The target was the HTH araC/xylS-type domain-containing protein from Coraliomargarita sinensis, possibly a single domain of it.

Target sequence: MTPSALILTRRLEKGREFLAGGHYETMAEVAHQVGLSPHYFSRRYRRAYPPEDDGTGTSEDTAREPA

Starting nanobody, numbered sequentially rather than by an antibody scheme: QVQLVESGGGSVQAGGSLRLSCAASGNTDSLSIVGWFRQAPGKEREGVAALLKGYGVTYYADSVKGRFTVSLDNAKNTVYLQMNSLKPEDTALYYCAATTRQLVVRRFLDSTVDYWGQGTQVTVSA

Here is the predicted structure of the unmutated complex.
Amino acid sequence: MTPSALILTRRLEKGREFLAGGHYETMAEVAHQVGLSPHYFSRRYRRAYPPEDDGTGTSEDTAREPA
Amino acid sequence: QVQLVESGGGSVQAGGSLRLSCAASGNTDSLSIVGWFRQAPGKEREGVAALLKGYGVTYYADSVKGRFTVSLDNAKNTVYLQMNSLKPEDTALYYCAATTRQLVVRRFLDSTVDYWGQGTQVTVSA
């Protein structure tokens, strides 16, 4: 892992904690605190933590895992 | 420019389940956070659950954690609140709410809401 990739990973992990907590009020403040622009933070966060639910055809249920 | 319409309220015995729906229309792409508030008779309105669109971040009030689930169907522009293991103290008028502001999700429940639905009644009998 490159030093740049490690730094970004650590910044995004902190950002996720801050998005879930109550220390900051806005997403722009969270991005600033982790050293990223709001646009870059949003893009890289969504890439690193893609939402699971698309609701249409990629969802799994417990009955869909046969042998 | 966003309209929110709740449905799915009703009466149920304690331990039962209900699913509330909130259909959003208008400029829904502008919405950043969607969620649910409730107000019991004689009490202040309180935040219940909220979801940060596109980020997979949710927040729940302590009183409902593990029992309620907020979710979003983007194709239908519909926000859901699945309520399980209902208790008489969950009796309230439930409101769908949303904001276009880029807030941290927990702060939505403490802040000024941009859009309110008209509310749907949930009544839980002992």

Every structure and effect reported here came from computational prediction, not from measurement.

Round 1 tested Leu103Phe in the binder's CDR3, with essentially no predicted change from the starting design. Both side chains only grazed target Glu25, Thr26 and Met27, so the ring found no new packing. The pose shifted and binder Arg107 lost its hydrogen bond to the target's Gly22 backbone. Leu103 stayed.

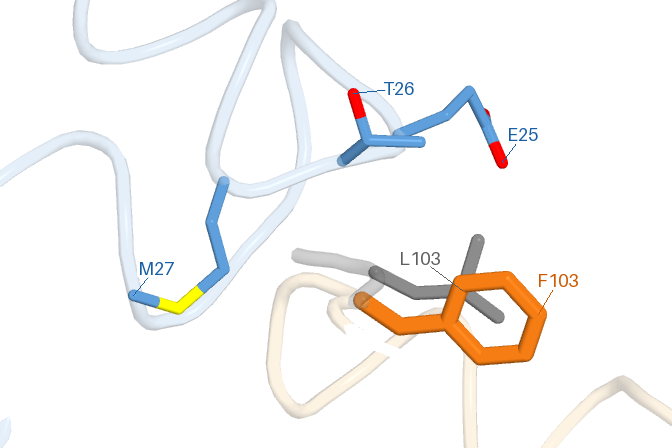
Leu103Phe beside target Glu25, Thr26 and Met27, with the old side chain gray, the new one orange and target residues blue. These views use one predicted model apiece and draw its polar contacts as dashes; the text follows the consensus of the predictions, so the two can differ.

In round 2, introducing Val104Thr into CDR3 greatly increased predicted affinity. Valine had packed against target Leu19, Tyr24, Glu25 and Thr26 and made a main-chain hydrogen bond with Glu25. Threonine, similar in shape but carrying a hydroxyl, kept all this and added hydrogen bonds to the target backbone at Gly21 and Tyr24. Binder Val105 and Arg106 also paired backbones with target Leu19 and Ala20, respectively, suggesting that the hydroxyl seated this whole stretch. The variant became the incumbent.

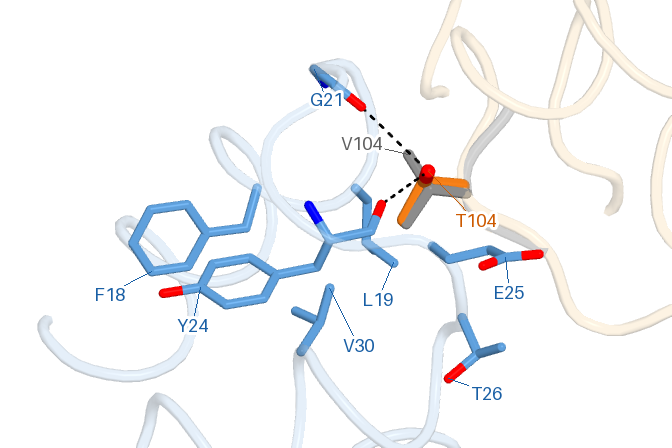
Val104Thr among target Leu19, Gly21, Tyr24, Glu25 and Thr26.

With Gly54Arg made in CDR2 for round 3, predicted binding stayed about level. Glycine had hardly reached the target, whereas arginine hydrogen-bonded to target Ser42 and packed against Arg46. However, it brought like charges together, and binder Tyr55 lost its hydrogen bonds to target Ser42 and Tyr45. Gains and losses may have cancelled, and the incumbent stood.

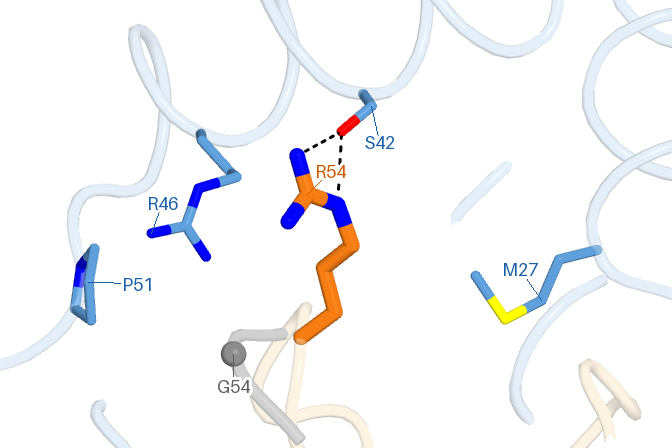
Gly54Arg near target Ser42 and Arg46.

Round 4, Arg106Thr in CDR3, was a large predicted regression from the incumbent. Arginine had lain against target Gly21 and Gly22 while its backbone bonded to Ala20. The variant could not be placed with confidence and was dropped. A short, β-branched side chain may have been unable to cover that glycine loop.

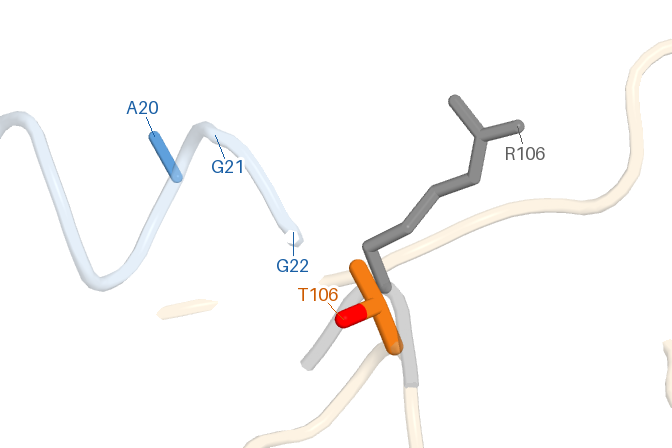
Arg106Thr beside target Ala20, Gly21 and Gly22.

Introducing Leu103Ile in round 5 sharply decreased predicted affinity. No reliable complex emerged, which leucine's faint contact with target Glu25, Thr26 and Met27 did not explain. Since phenylalanine had been tolerated, branching next to the backbone may have disturbed the shape of CDR3. Leucine was retained.

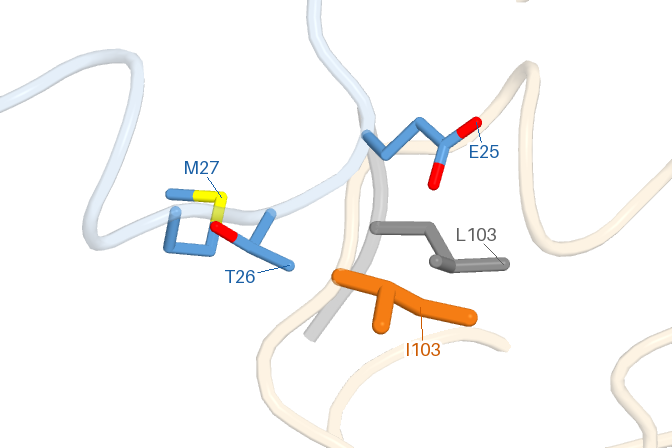
Leu103Ile near target Glu25, Thr26 and Met27.

When round 6 made Thr104Val + Arg107Gly in CDR3, predicted binding went down. Valine gave up the hydrogen bonds to the target backbone at Gly21 and Tyr24, while glycine lost arginine's bond to target Gly22 and most of its contact with Glu25. The pose moved. Reversing round 2 probably contributed, but the cost of Arg107Gly was not isolated. Neither was kept.

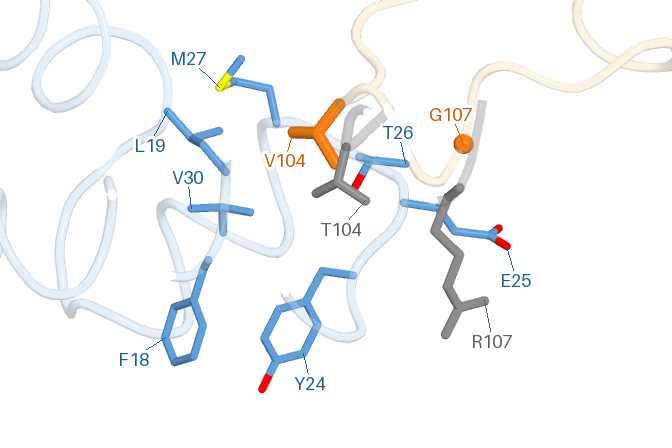
Thr104Val + Arg107Gly with target Leu19, Tyr24, Glu25 and Met27.

Round 7, Arg106Lys, was a predicted improvement on the incumbent. Lysine preserved the backbone bond to target Ala20 and the packing on Gly21 and Gly22. The visible gain came next door, where binder Arg107 formed a salt bridge with target Glu25 and packed against Gly22 and Tyr24. Lysine's smaller tip may have let its neighbor settle, and the mutation was carried forward.

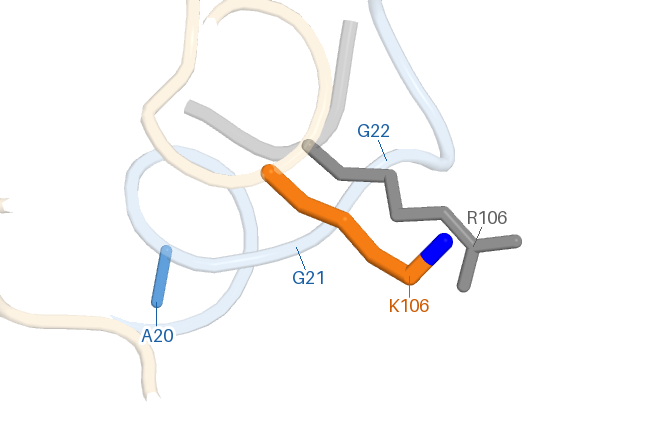
Arg106Lys against target Ala20, Gly21 and Gly22.

Introducing Tyr55Phe into CDR2 in round 8 left predicted affinity about the same. The ring still packed against target Leu19, Met27, Ser42, Tyr45 and Arg46, and the backbone still bonded to Tyr45. Losing the hydrogen bond to target Ser42 cost little, suggesting that the ring mattered more than its hydroxyl. The incumbent kept Tyr55.

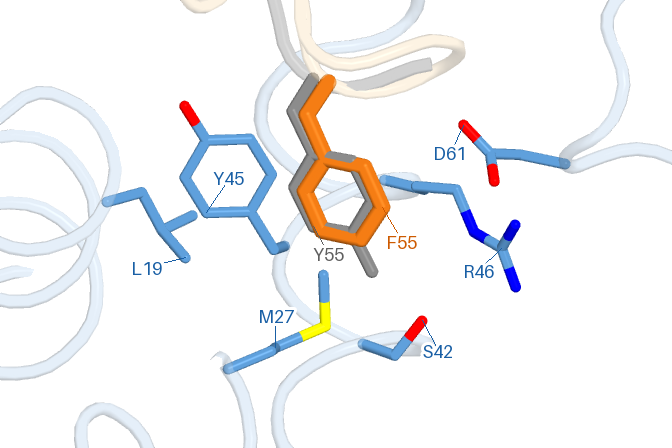
Tyr55Phe with target Leu19, Met27, Ser42, Tyr45 and Arg46, the old binder laid onto the new pose.

With Thr104His in round 9, predicted binding fell steeply. Threonine had fitted against target Leu19, Glu25 and Thr26 while hydrogen-bonding to the loop backbone. Histidine yielded no dependable pose and was rejected. Although it can also form hydrogen bonds, its ring was probably too bulky for this niche.

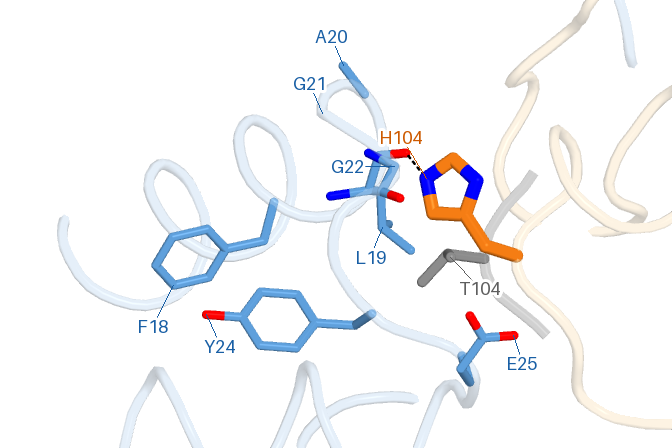
Thr104His among target Leu19, Gly21, Tyr24 and Glu25.

Round 10, Lys106Leu, was a predicted regression. Leucine kept contact with target Gly22 but lost Gly21 and the backbone bond to Ala20, and the shifted pose cost CDR2 contacts too. Alongside the arginine and threonine results, this suggested a preference for a long, flexible, positively charged side chain. Lys106 remained.

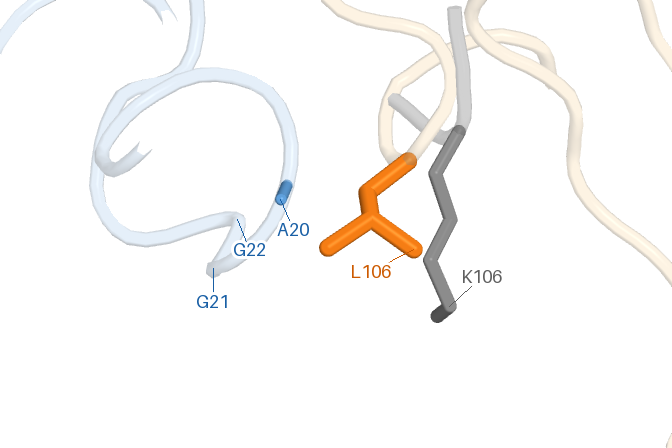
Lys106Leu beside target Ala20, Gly21 and Gly22.

Introducing Leu52Tyr + Gly54Arg into CDR2 in round 11 increased predicted affinity. Tyrosine took over leucine's packing on target Leu19 and Met27. Arginine, unlike glycine, hydrogen-bonded to the side chain and backbone of target Ser42 and lay against Arg46 despite their like charges. In the shifted pose, binder Tyr55 exchanged contact with target Arg46 for Phe41. Gly54Arg had been neutral on an earlier incumbent, so the mutations may have cooperated, but Leu52Tyr was never tested alone. Both entered the incumbent.

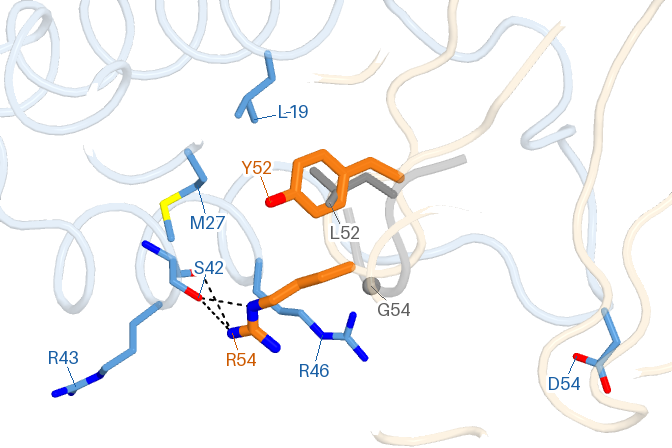
Leu52Tyr + Gly54Arg with target Leu19, Met27, Ser42 and Arg46.

When round 12 made Thr58Ser + Tyr59Lys in CDR2, predicted binding dropped a long way. Both original residues had only brushed target Ala20, as serine still did, while lysine gained a hydrogen bond to its backbone. But the pose shifted, breaking the bonds from binder Thr104 to target Gly21 and binder Val105 to target Leu19. A peripheral gain apparently came at the center's expense, and the pair was discarded.

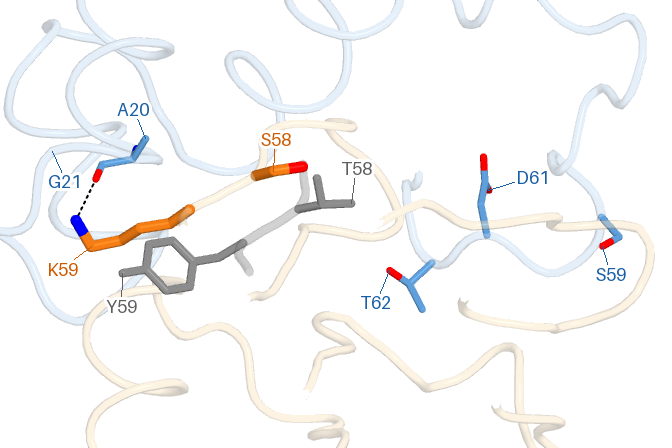
Thr58Ser + Tyr59Lys near target Ala20 and Gly21.

Round 13, Tyr52Ser, was a large predicted step back from the incumbent. Serine lost contact with target Leu19 and scarcely reached Met27. The pose changed, and binder Arg54 and Tyr55 lost backbone hydrogen bonds with the target. This hydrophobic patch seemed to need the bulk of leucine or tyrosine, so Tyr52 stayed.

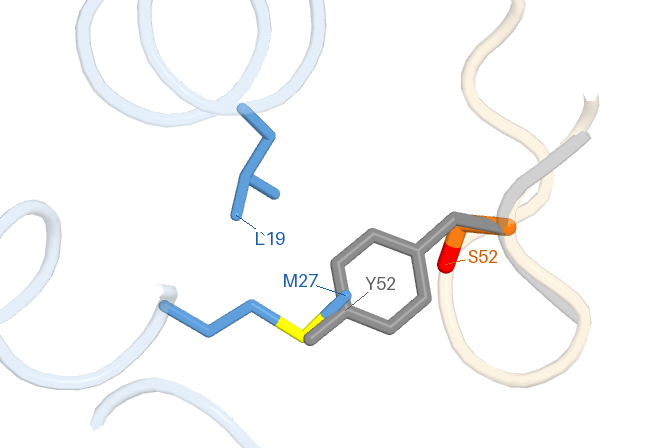
Tyr52Ser facing target Leu19 and Met27.

Introducing Tyr52Arg + Tyr55Lys in round 14 greatly decreased predicted affinity. Both rings had covered target Leu19 and Met27, with binder Tyr55 also reaching target Phe41, Ser42 and Tyr45. No credible pose remained. Positive charges probably suited this largely nonpolar surface poorly, though neither mutation could be blamed individually. Both were dropped.

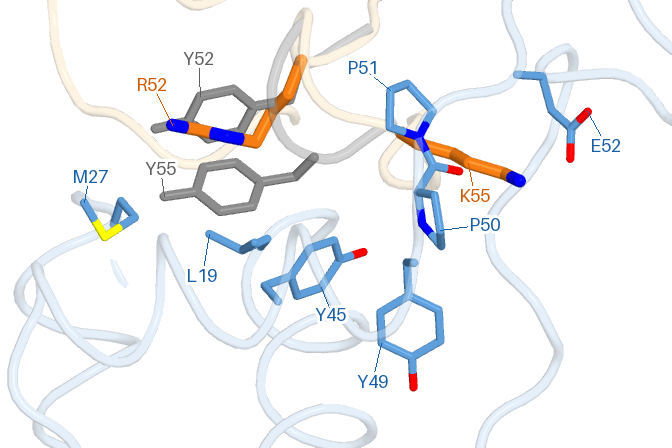
Tyr52Arg + Tyr55Lys near target Leu19, Met27 and Tyr45, the variant laid onto the earlier design's pose.

With Arg54Ser in round 15, predicted binding went down. Serine made no lasting contact with the target, giving up the hydrogen bonds to Ser42 and the packing on Arg46. With Tyr52 present in the binder, arginine's reach apparently outweighed any charge repulsion, and it was retained.

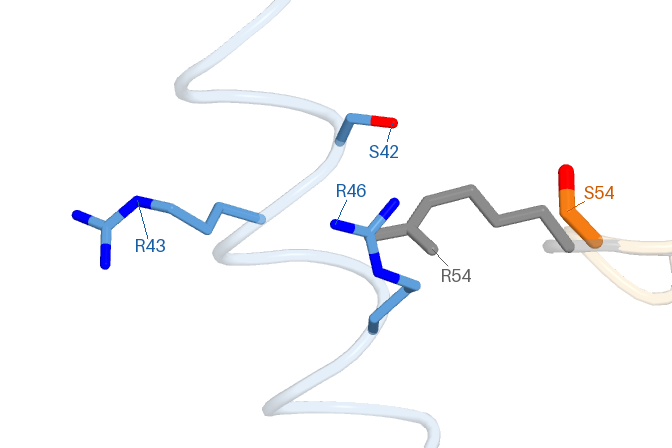
Arg54Ser near target Ser42, Arg43 and Arg46.

Round 16, Val105Phe in CDR3, was a severe predicted regression. Valine had rested on target Ala20 while pairing its backbone with Leu19. The model could not confidently dock the variant, perhaps because the ring kept the backbones apart. The incumbent stood.

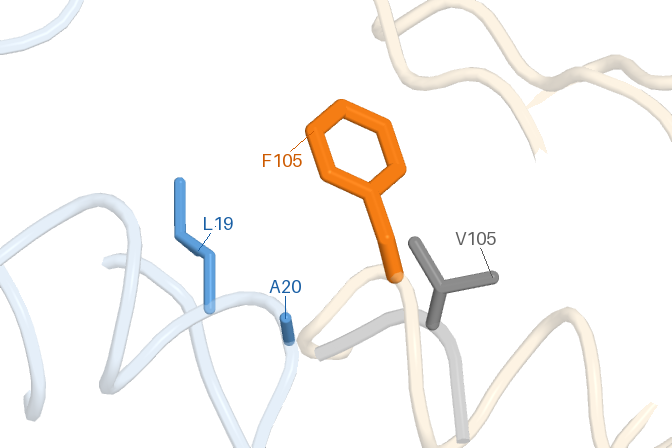
Val105Phe beside target Leu19 and Ala20.

Introducing Tyr55Val + Val57Leu into CDR2 in round 17 strongly decreased predicted affinity. Tyrosine had bridged target helices from Leu19 and Met27 to Tyr45, while binder Val57 sat against target Arg16, Leu19 and Ala20. No trustworthy pose was found. Loss of the ring was a plausible cause, but crowding by leucine could not be excluded. Neither was adopted.

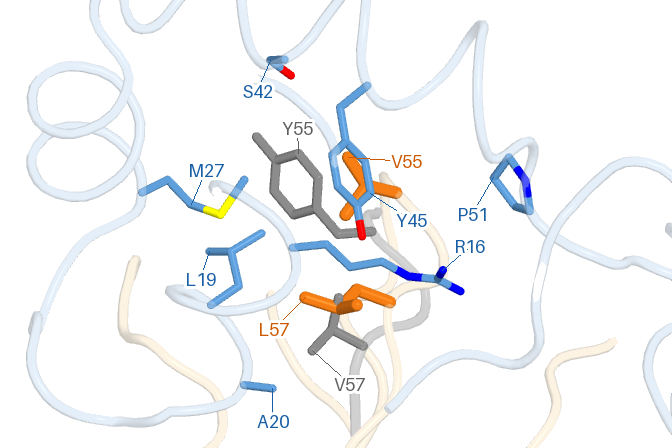
Tyr55Val + Val57Leu with target Arg16, Leu19, Ala20, Met27 and Tyr45.

When round 18 made Val105Ile + Arg107Lys in CDR3, predicted binding fell sharply. Isoleucine kept the backbone bond to target Leu19 but lost packing on Ala20, and lysine kept the salt bridge to target Glu25 but left Gly22. As the pose shifted, binder Thr104 and Lys106 lost their bonds to target Gly21 and Ala20, respectively. Conservative changes together seemed enough to unseat the loop, and both were rejected.

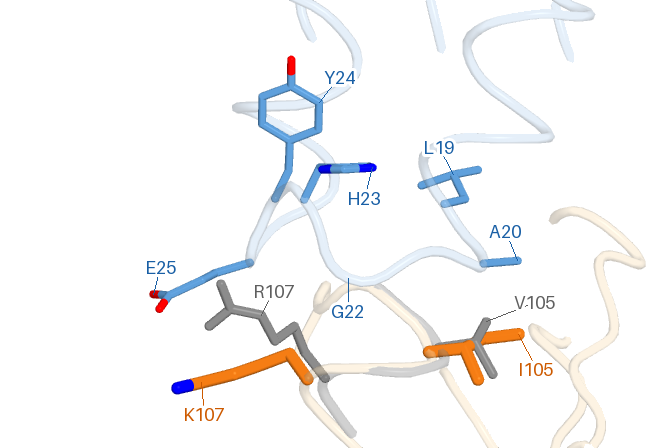
Val105Ile + Arg107Lys with target Leu19, Ala20, Gly22 and Glu25.

The best design overall was the round 11 incumbent, carrying Leu52Tyr + Gly54Arg + Val104Thr + Arg106Lys. It had a confidently modelled interface and was predicted to bind far better than the start.

Final sequence: QVQLVESGGGSVQAGGSLRLSCAASGNTDSLSIVGWFRQAPGKEREGVAALYKRYGVTYYADSVKGRFTVSLDNAKNTVYLQMNSLKPEDTALYYCAATTRQLTVKRFLDSTVDYWGQGTQVTVSA

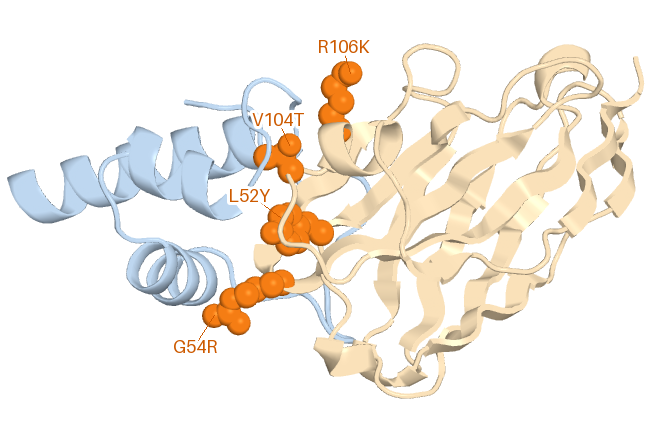
The final complex, with the target pale blue, the binder pale orange and side chains that differ from the start as orange spheres.

For this target, the predictions favored a CDR3 fitted closely along Leu19 to Met27, with backbone pairing from binder Gln102, Thr104, Val105 and Lys106. Binder position 104 did best with threonine's small hydroxyl-bearing side chain, 105 with compact valine, and 106 with lysine, ahead of arginine. Binder Arg101 and Arg107 supplied salt bridges to target Glu25, though neither was tested alone.

In CDR2, the predictions favored a large hydrophobic or aromatic residue at 52 and an aromatic ring at 55, both over target Leu19 and Met27. Alongside Tyr52, binder position 54 preferred arginine reaching target Ser42, while binder Val57 covered target Arg16, Leu19 and Ala20. They disfavored rings at binder positions 104 and 105, isoleucine at 103, threonine or leucine at 106, shrinking 52, replacing both CDR2 rings with charges, and new edge contacts that came with a loss of CDR3's backbone hydrogen bonds.